# Nanobody mutations against a ribonuclease P protein

The target is the ribonuclease P protein component from Flavobacteriales.

Target sequence: MSYTYPKSERLKSKKDITSLFEKGKWQTCGNIRLIFTEAGASKIGVSVSKRYFKKATDRNRVKRLLRECYRLNKELFHQKFGATPHAMIFWVSAEMPKKYQLVEEDFIKLCKK

Starting nanobody, numbered sequentially along the chain: EVQLVESGGGLVQPGGSLTLSCAASGFIFGIIGMAWYRQAPGKKRELVAGIFAADYLLYMDSVKGRFTISRDNAKNSVYLQMNSLRAEDTAVYYCAAGVLGERPFPYWGQGTLVTVSS

A model of the two together, with the target as the first chain:
């Protein structure tokens, strides 16, 4: 299992994102929400709202933590959500996580529900 | 069960403005996303704007910059501010809601007619 998160796996197309929100199923655990749908290729995105963190640097820090959770737990993620999903992973709290492990705890629980 | 009630439709001249409202009631605790769709005569229903998760916003290209979706959580309502209206915006506008753990958008309002005409 690769521990990478290459550009080809990034969900960026507006068409794909719109389709995801129209067809996808929502899951939640702690401060993480996920929408996902079966698709023809694995494309994963992350999102942190300006509502929670006004500084872009803070939002980018949390986005990096979410990407790291996916990158390091791809096997578990794909066991739950399929081999070729489109998905978007959200952080939905104004509390800055103090360390990676706190984010990963919620991420792993989400994948095991 | 969730009930959605739209209001604010009507007749308006090109270039004018309308605000659509959608009030949600019933089992609202599970609502994870709300959206406005529209259906013009002879066309398929299409997503106009949506607000998902906390504040993730989607707009169709032709309304971007003219329409604004917003939410008032205290009133369990979503709004669509429509500015610079055009004849092609004429349609029945529907509010839709998605609930955690269910299929996308199982709940729909009755629709409100917007007519943009000289």
């Amino acid at each position: 299992m690769s521990y990478t998160y290459p550009k080809s796996e990034r969900l960026k197309s507006k068409k794909d994102i719109t389709s995801l929100f129209e067809k996808g199923k929502w899951q939640t655990c702690g401060n993480i929400r996920l929408i996902f749908t079966e698709a023809g290729a694995s494309k994963i995105g992350v999102s942190v709202s300006k509502r929670y963190f006004k500084k872009a640097t803070d939002r980018n820090r949390v986005k990096r933590l979410l990407r790291e959770c996916y990158r390091l737990n791809k096997e578990l993620f794909h066991q739950k959500f399929g081999a070729t999903p489109h998905a978007m992973i959200f952080w939905v709290s104004a509390e800055m996580p103090k360390k990676y492990q706190l984010v990963e705890e919620d991420f792993i629980k989400l994948c095991k529900k | 069960e969730v009930q959605l009630v739209e209001s604010g439709g009507g007749l308006v001249q090109p270039g004018g403005s309308l605000t659509l409202s959608c009030a949600a009631s019933g089992f609202i605790f599970g609502i994870i996303g709300m959206a406005w769709y529209r259906q013009a005569p002879g066309k398929k229903r299409e997503l106009v704007a949506g607000i998902f998760a906390a504040d993730y916003l989607l707009y169709m290209d032709s309304v971007k910059g003219r329409f604004t979706i917003s939410r008032d959580n205290a009133k369990n309502s979503v709004y669509l501010q429509m500015n610079s209206l055009r004849a092609e915006d004429t349609a029945v506008y529907y509010c839709a809601a998605g609930v955690l753990g269910e299929r996308p958008f199982p709940y729909w309002g009755q629709g409100t007619l917007v007519t943009v005409s000289s």

Every structure and change in binding described here is computed, not measured.

## Step 1: Ala53Val + Tyr56Gln + Phe105Asn

In the binder's CDR2, Ala53 touches target Trp26 and Phe90, and Tyr56 lies against Ile17, Phe21, Met88 and Phe90. In CDR3, Phe105 grazes target Phe21 and Glu22. What happens when they become valine, glutamine and asparagine?

Prediction: The combination is disfavored by the calculation, so the starting design remains the baseline. No reliable binding geometry emerges. Replacing aromatic rings with amides probably costs hydrophobic packing, but no single mutation can be blamed.

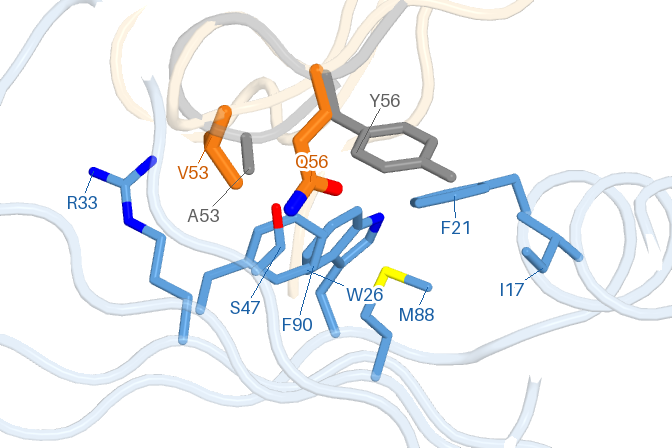
Ala53Val and Tyr56Gln overlaid on the earlier pose, with old side chains gray, new ones orange, and target residues, including Phe21, Trp26 and Phe90, blue. Only one of the repeated predictions is pictured each time, with dashes for its possible hydrogen bonds; some don't hold up in repeat predictions, and the text doesn't count them.

## Step 2: Tyr56Phe

Binder Tyr56 faces a nonpolar patch of target Ile17, Phe21, Met88 and Phe90. How does phenylalanine, which lacks only the hydroxyl, compare?

Prediction: The mutation is predicted to be deleterious and is dropped. The variant's placement is uncertain. The hydroxyl seems to matter, although tyrosine's contacts do not show why.

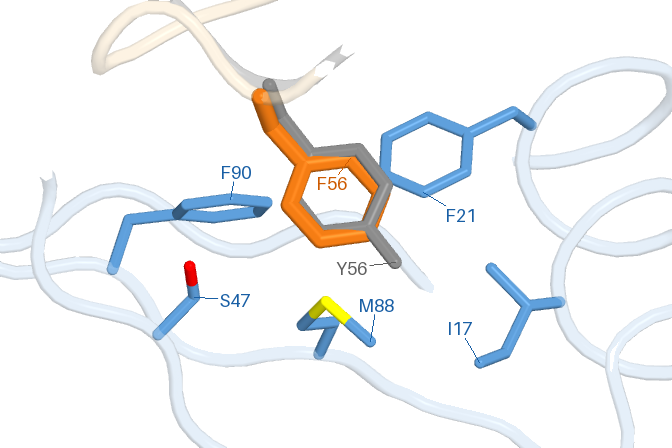
Tyr56Phe beside target Ile17, Phe21, Met88 and Phe90.

## Step 3: Ala53Val

The methyl group of binder Ala53 meets target Trp26 and Phe90. What does valine do on its own?

Prediction: Valine is favored by the calculation and enters the baseline. It touches the same rings, probably filling the space beside them more fully, while binder Ile32 loses contact with target Arg33. The setback in step 1 therefore likely comes from the accompanying mutations.

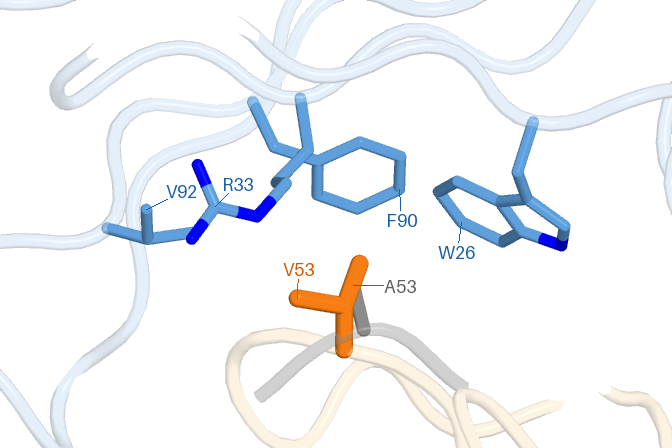
Ala53Val beside target Trp26, Arg33 and Phe90.

## Step 4: Leu58Asn

Leu58, in the binder's CDR2, rests on target Phe21. What follows from substituting asparagine, similar in size but polar?

Prediction: This change is predicted to be strongly deleterious, and leucine stays. The complex cannot be modelled with confidence; an amide is presumably a poor cover for a hydrophobic ring.

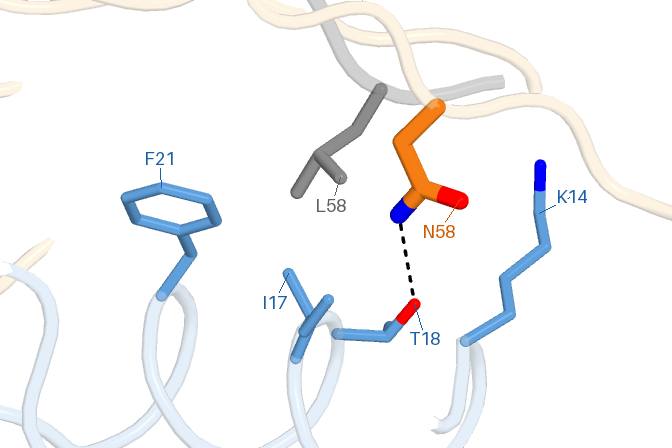
Leu58Asn near target Ile17, Thr18 and Phe21.

## Step 5: Tyr56Ile

In the current baseline, binder Tyr56 touches target Ser47 as well as Ile17, Phe21, Met88 and Phe90. How does isoleucine fare there?

Prediction: The calculation strongly disfavors it, leaving the baseline unchanged. No dependable pose results. Isoleucine is hydrophobic, but its short, branched chain probably cannot span the patch as a flat ring does.

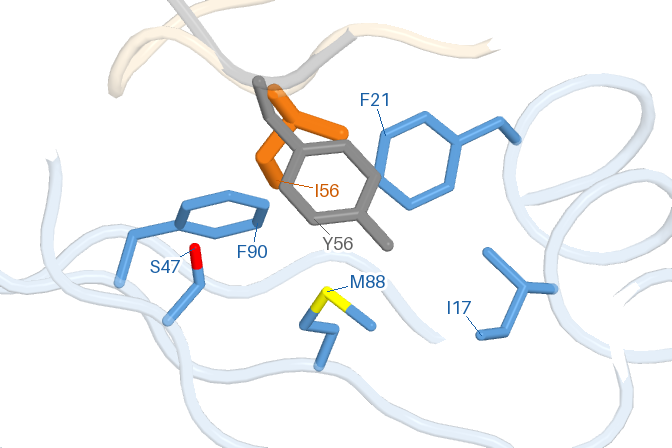
Tyr56Ile overlaid on the earlier pose, near target Phe21, Met88 and Phe90.

## Step 6: Tyr56Trp

What if binder Tyr56, against that same target patch, becomes the larger aromatic tryptophan?

Prediction: Tryptophan is predicted to be strongly deleterious and is discarded. Its contacts remain unresolved. The fused rings may be too bulky, suggesting that shape matters here as well as aromatic character.

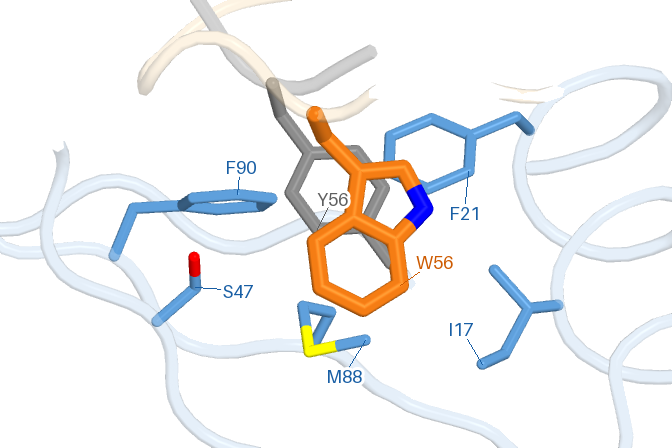
Tyr56Trp beside target Phe21, Ser47, Met88 and Phe90.

## Step 7: Ile32Tyr + Phe52Trp + Leu58Ile

Binder Ile32, in CDR1, touches target Trp26, binder Leu58 touches target Phe21, and binder Phe52 contacts both. What is the effect of larger side chains at 32 and 52 with different branching at 58?

Prediction: The set is heavily disfavored by the calculation and is not kept. The binder has no well-defined placement. Crowding around the target's rings is plausible, though the individual effects cannot be separated.

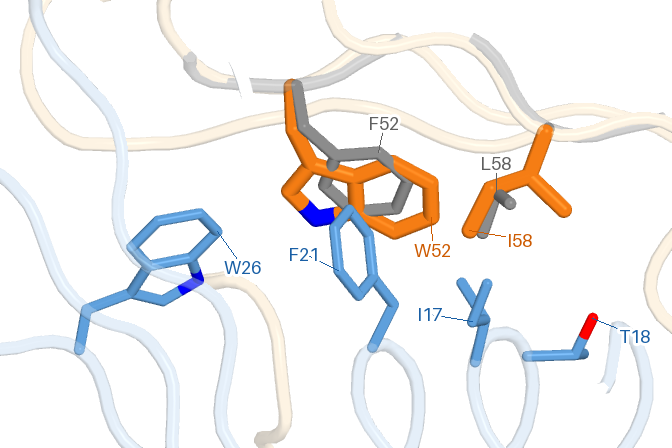
Leu58Ile and Phe52Trp overlaid on the earlier pose, near target Phe21 and Trp26.

## Step 8: Asp55Tyr + Tyr56Asp + Tyr59Gln

Binder Asp55 forms a salt bridge with target Arg51, Tyr56 covers the nonpolar patch, and Tyr59 makes a backbone hydrogen bond to target Lys14. What comes of swapping the first two and placing glutamine at 59?

Prediction: Together they are predicted to be very deleterious, so the baseline stands. No trustworthy complex is obtained. The swap probably breaks the salt bridge and puts a charge against hydrophobic surface.

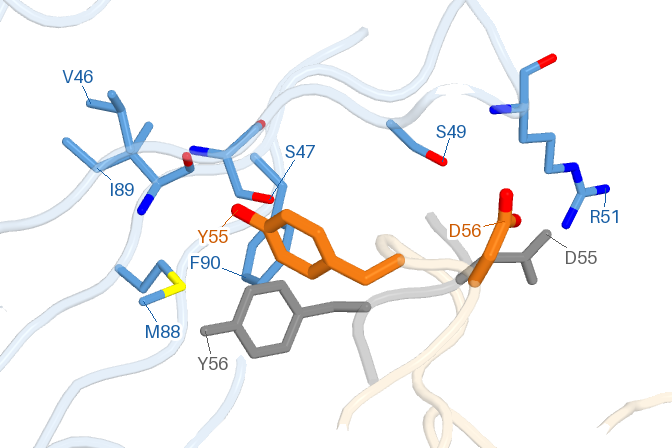
Tyr56Asp and Asp55Tyr overlaid on the earlier pose, near target Arg51, Met88 and Phe90.

## Step 9: Val53Leu + Tyr56Asp + Tyr59Lys

Binder Val53 sits against target Trp26 and Phe90, Tyr56 lies on the adjoining patch, and Tyr59 bonds through its backbone to target Lys14. How do leucine, aspartate and lysine compare?

Prediction: This variant is strongly disfavored by the calculation and set aside. Its geometry is uncertain. Aspartate at 56, shared with step 8, is a reasonable suspect, but neither step isolates it.

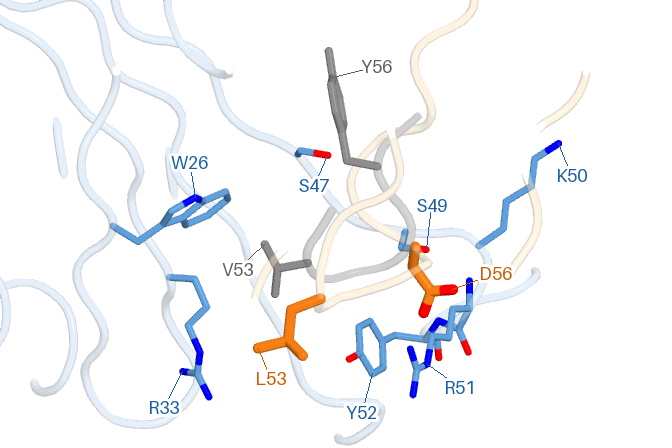
Tyr56Asp and Val53Leu overlaid on the earlier pose, near target Trp26, Ser47 and Arg51.

## Step 10: Val53Gln + Ala54Asn + Leu100Tyr

Binder Val53 and Leu100 touch target Trp26, with Val53 also reaching Phe90. Binder Ala54 contacts target Tyr52 and makes a backbone hydrogen bond to Ser49. What do larger, more polar replacements do?

Prediction: They are predicted to be strongly deleterious as a group, and none is retained. New contacts cannot be assigned reliably. The added bulk and polarity may fit poorly among the target's aromatic residues.

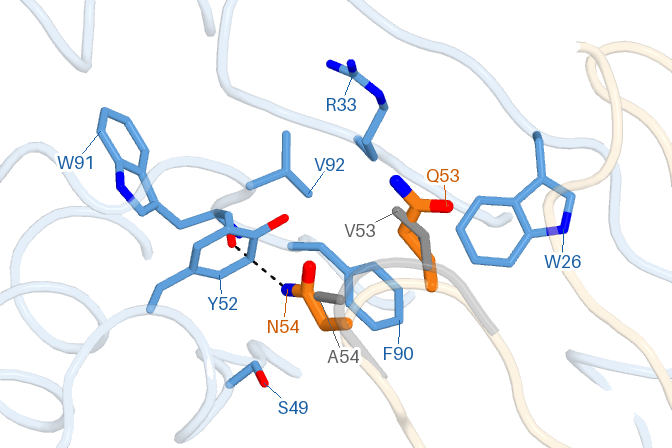
Ala54Asn and Val53Gln near target Trp26, Ser49, Tyr52 and Phe90.

## Step 11: Ile32Lys

Binder Ile32 leans on target Trp26. How does a long, positively charged lysine behave here?

Prediction: Lysine is sharply disfavored by the calculation, so isoleucine remains. No convincing pose appears. Repulsion from nearby target Arg33, or the cost of partly burying a charge, could be responsible.

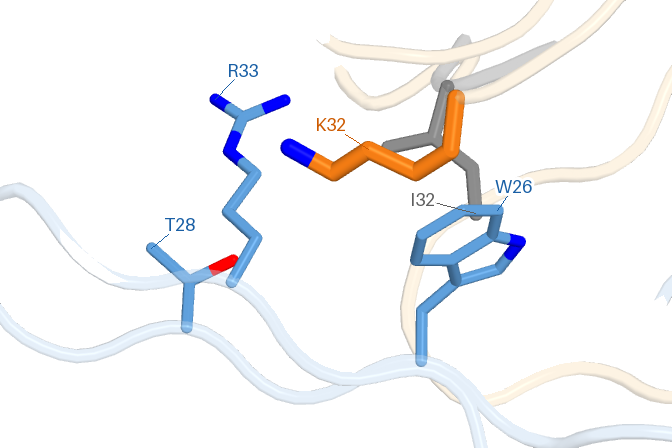
Ile32Lys beside target Trp26, Thr28 and Arg33.

## Step 12: Pro104Gly

Pro104, in the binder's CDR3, lies against target Glu22, Lys23 and Gly24. What happens when rigid proline becomes flexible glycine?

Prediction: The mutation is predicted to be strongly beneficial and joins the baseline. Binder Gly104 and Gly101 now form backbone-to-backbone hydrogen bonds with target Gly24 and Trp26, respectively, and binder Arg103 gains a salt bridge to target Glu38. Unlike proline, glycine has a backbone NH to donate, and its flexibility probably lets the loop align with the target's strand.

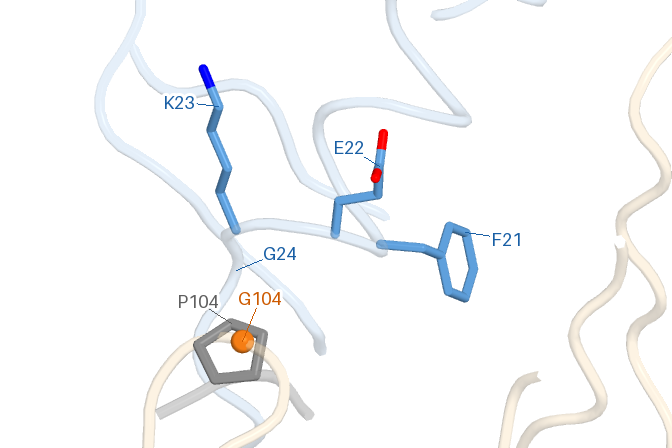
Pro104Gly beside target Glu22, Lys23 and Gly24.

## Step 13: Gly101Lys

Binder Gly101 pairs with the backbone of target Trp26. What does adding a lysine side chain do?

Prediction: The calculation strongly disfavors the addition, and glycine is kept. The binding mode becomes unclear. Lysine may distort the closely paired backbone or bring its charge too near target Lys23 and Lys25.

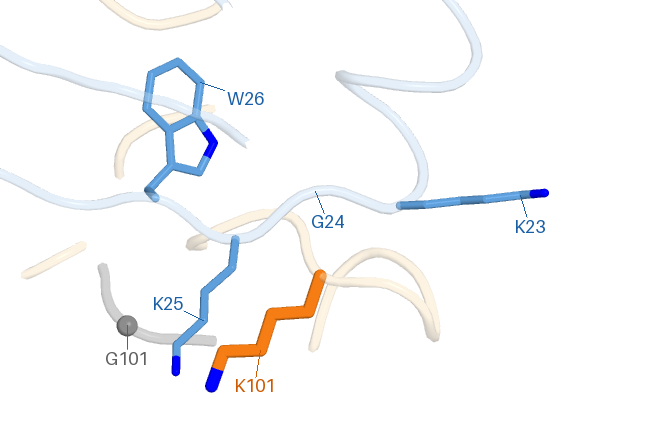
Gly101Lys overlaid on the earlier pose, near target Lys23, Lys25 and Trp26.

## Step 14: Ile32Met + Gly98Ala + Arg103Tyr

Binder Ile32 touches target Trp26, while binder Gly98 has no consistent partner. Binder Arg103 lies along target Gly24 and Lys25 and pairs with Glu38. How do methionine, alanine and tyrosine fare?

Prediction: The trio is predicted to be beneficial and is carried forward. Met32 reaches target Trp26 and Arg33, Ala98 brushes Trp26, and Tyr103 keeps the Gly24 and Lys25 contacts without the salt bridge. Binder Leu100 also gains contact with target Gln27, and binder Gly104 adds a backbone hydrogen bond with target Lys23. Closer packing may outweigh the lost charge pair, but no mutation can be credited alone.

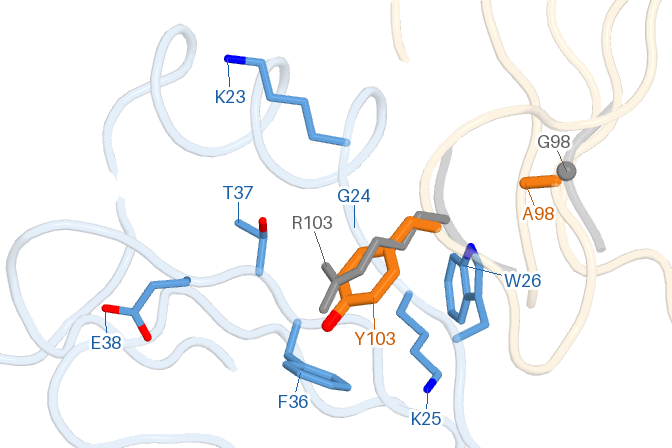
Arg103Tyr and Gly98Ala near target Gly24, Lys25, Trp26 and Glu38.

## Step 15: Phe52Met + Val53Ser + Gly104Ala

Between them, binder Phe52 and Val53 cover target Phe21, Trp26 and Phe90, while binder Gly104 bonds to the backbone of target Lys23 and Gly24. What results from methionine, serine and alanine?

Prediction: These mutations are strongly disfavored by the calculation, and the baseline holds. The model settles on no clear arrangement. Thinner packing against the rings and a less flexible CDR3 could both contribute.

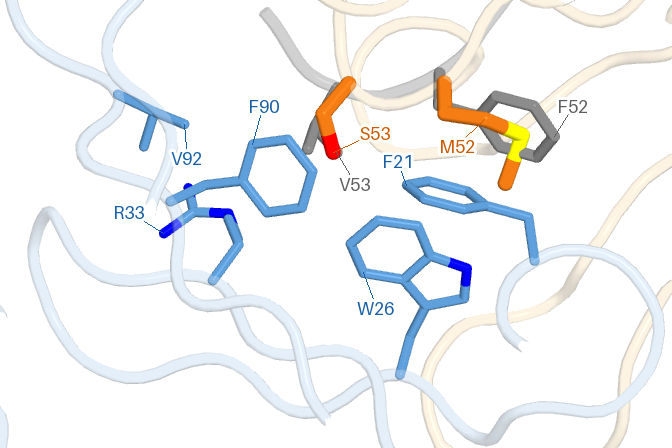
Val53Ser and Phe52Met overlaid on the earlier pose, near target Phe21, Trp26 and Phe90.

## Step 16: Ala54Ile

Binder Ala54 touches target Tyr52 and hydrogen-bonds through its backbone to target Ser49. What does the bulkier isoleucine change?

Prediction: The mutation is predicted to be neutral, so alanine stays. Ile54 contacts target Ser49, Arg51, Tyr52 and Val92, and binder Tyr56 reaches target Ser47. However, the backbone bond at 54 disappears, and binder Asp55 trades its salt bridge with target Arg51 for a hydrogen bond to Ser49. Gains and losses appear to cancel.

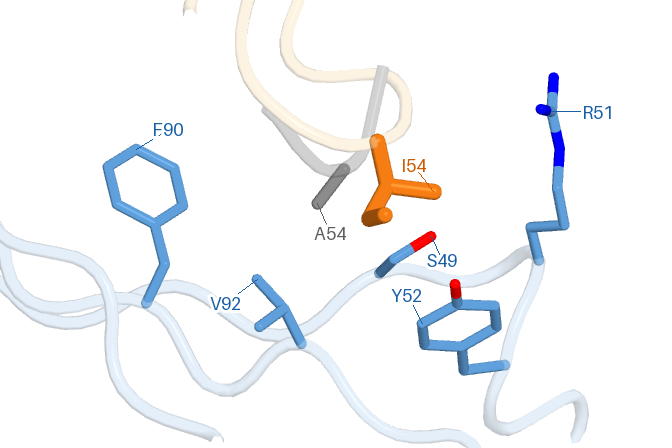
Ala54Ile beside target Ser49, Arg51, Tyr52 and Val92.

## Ile32Met + Ala53Val + Gly98Ala + Arg103Tyr + Pro104Gly

The best design is the baseline from step 14, which is predicted to bind far better than the start.

Final sequence: EVQLVESGGGLVQPGGSLTLSCAASGFIFGIMGMAWYRQAPGKKRELVAGIFVADYLLYMDSVKGRFTISRDNAKNSVYLQMNSLRAEDTAVYYCAAAVLGEYGFPYWGQGTLVTVSS

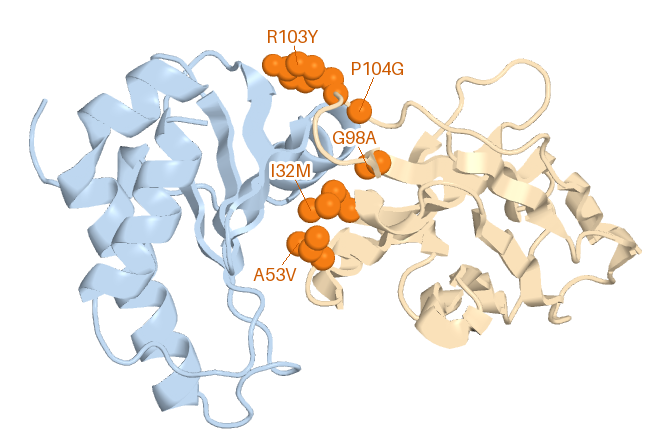
The final complex, with the target pale blue, the binder pale orange and side chains that differ from the start as orange spheres.

Against this target, the predictions favor closely fitted hydrophobic cover for Phe21, Trp26 and Phe90. The binder supplies it through aromatic Phe52, compact Val53, aliphatic Leu58 and Tyr56, which outranks phenylalanine, isoleucine and tryptophan. Nonpolar binder Met32 and Leu100 extend the cover over target Trp26.

They also favor a CDR3 whose backbone pairs with target Lys23, Gly24 and Trp26, with glycine at binder positions 101 and 104. Binder Asp55 and Asp61 form modelled salt bridges with target Arg51 and Lys14, though neither is tested alone, and binder position 54 accepts alanine or isoleucine.

The calculations argue against lysine at binder positions 32 and 101, polar asparagine at 58, proline at 104, and every tested replacement for Tyr56.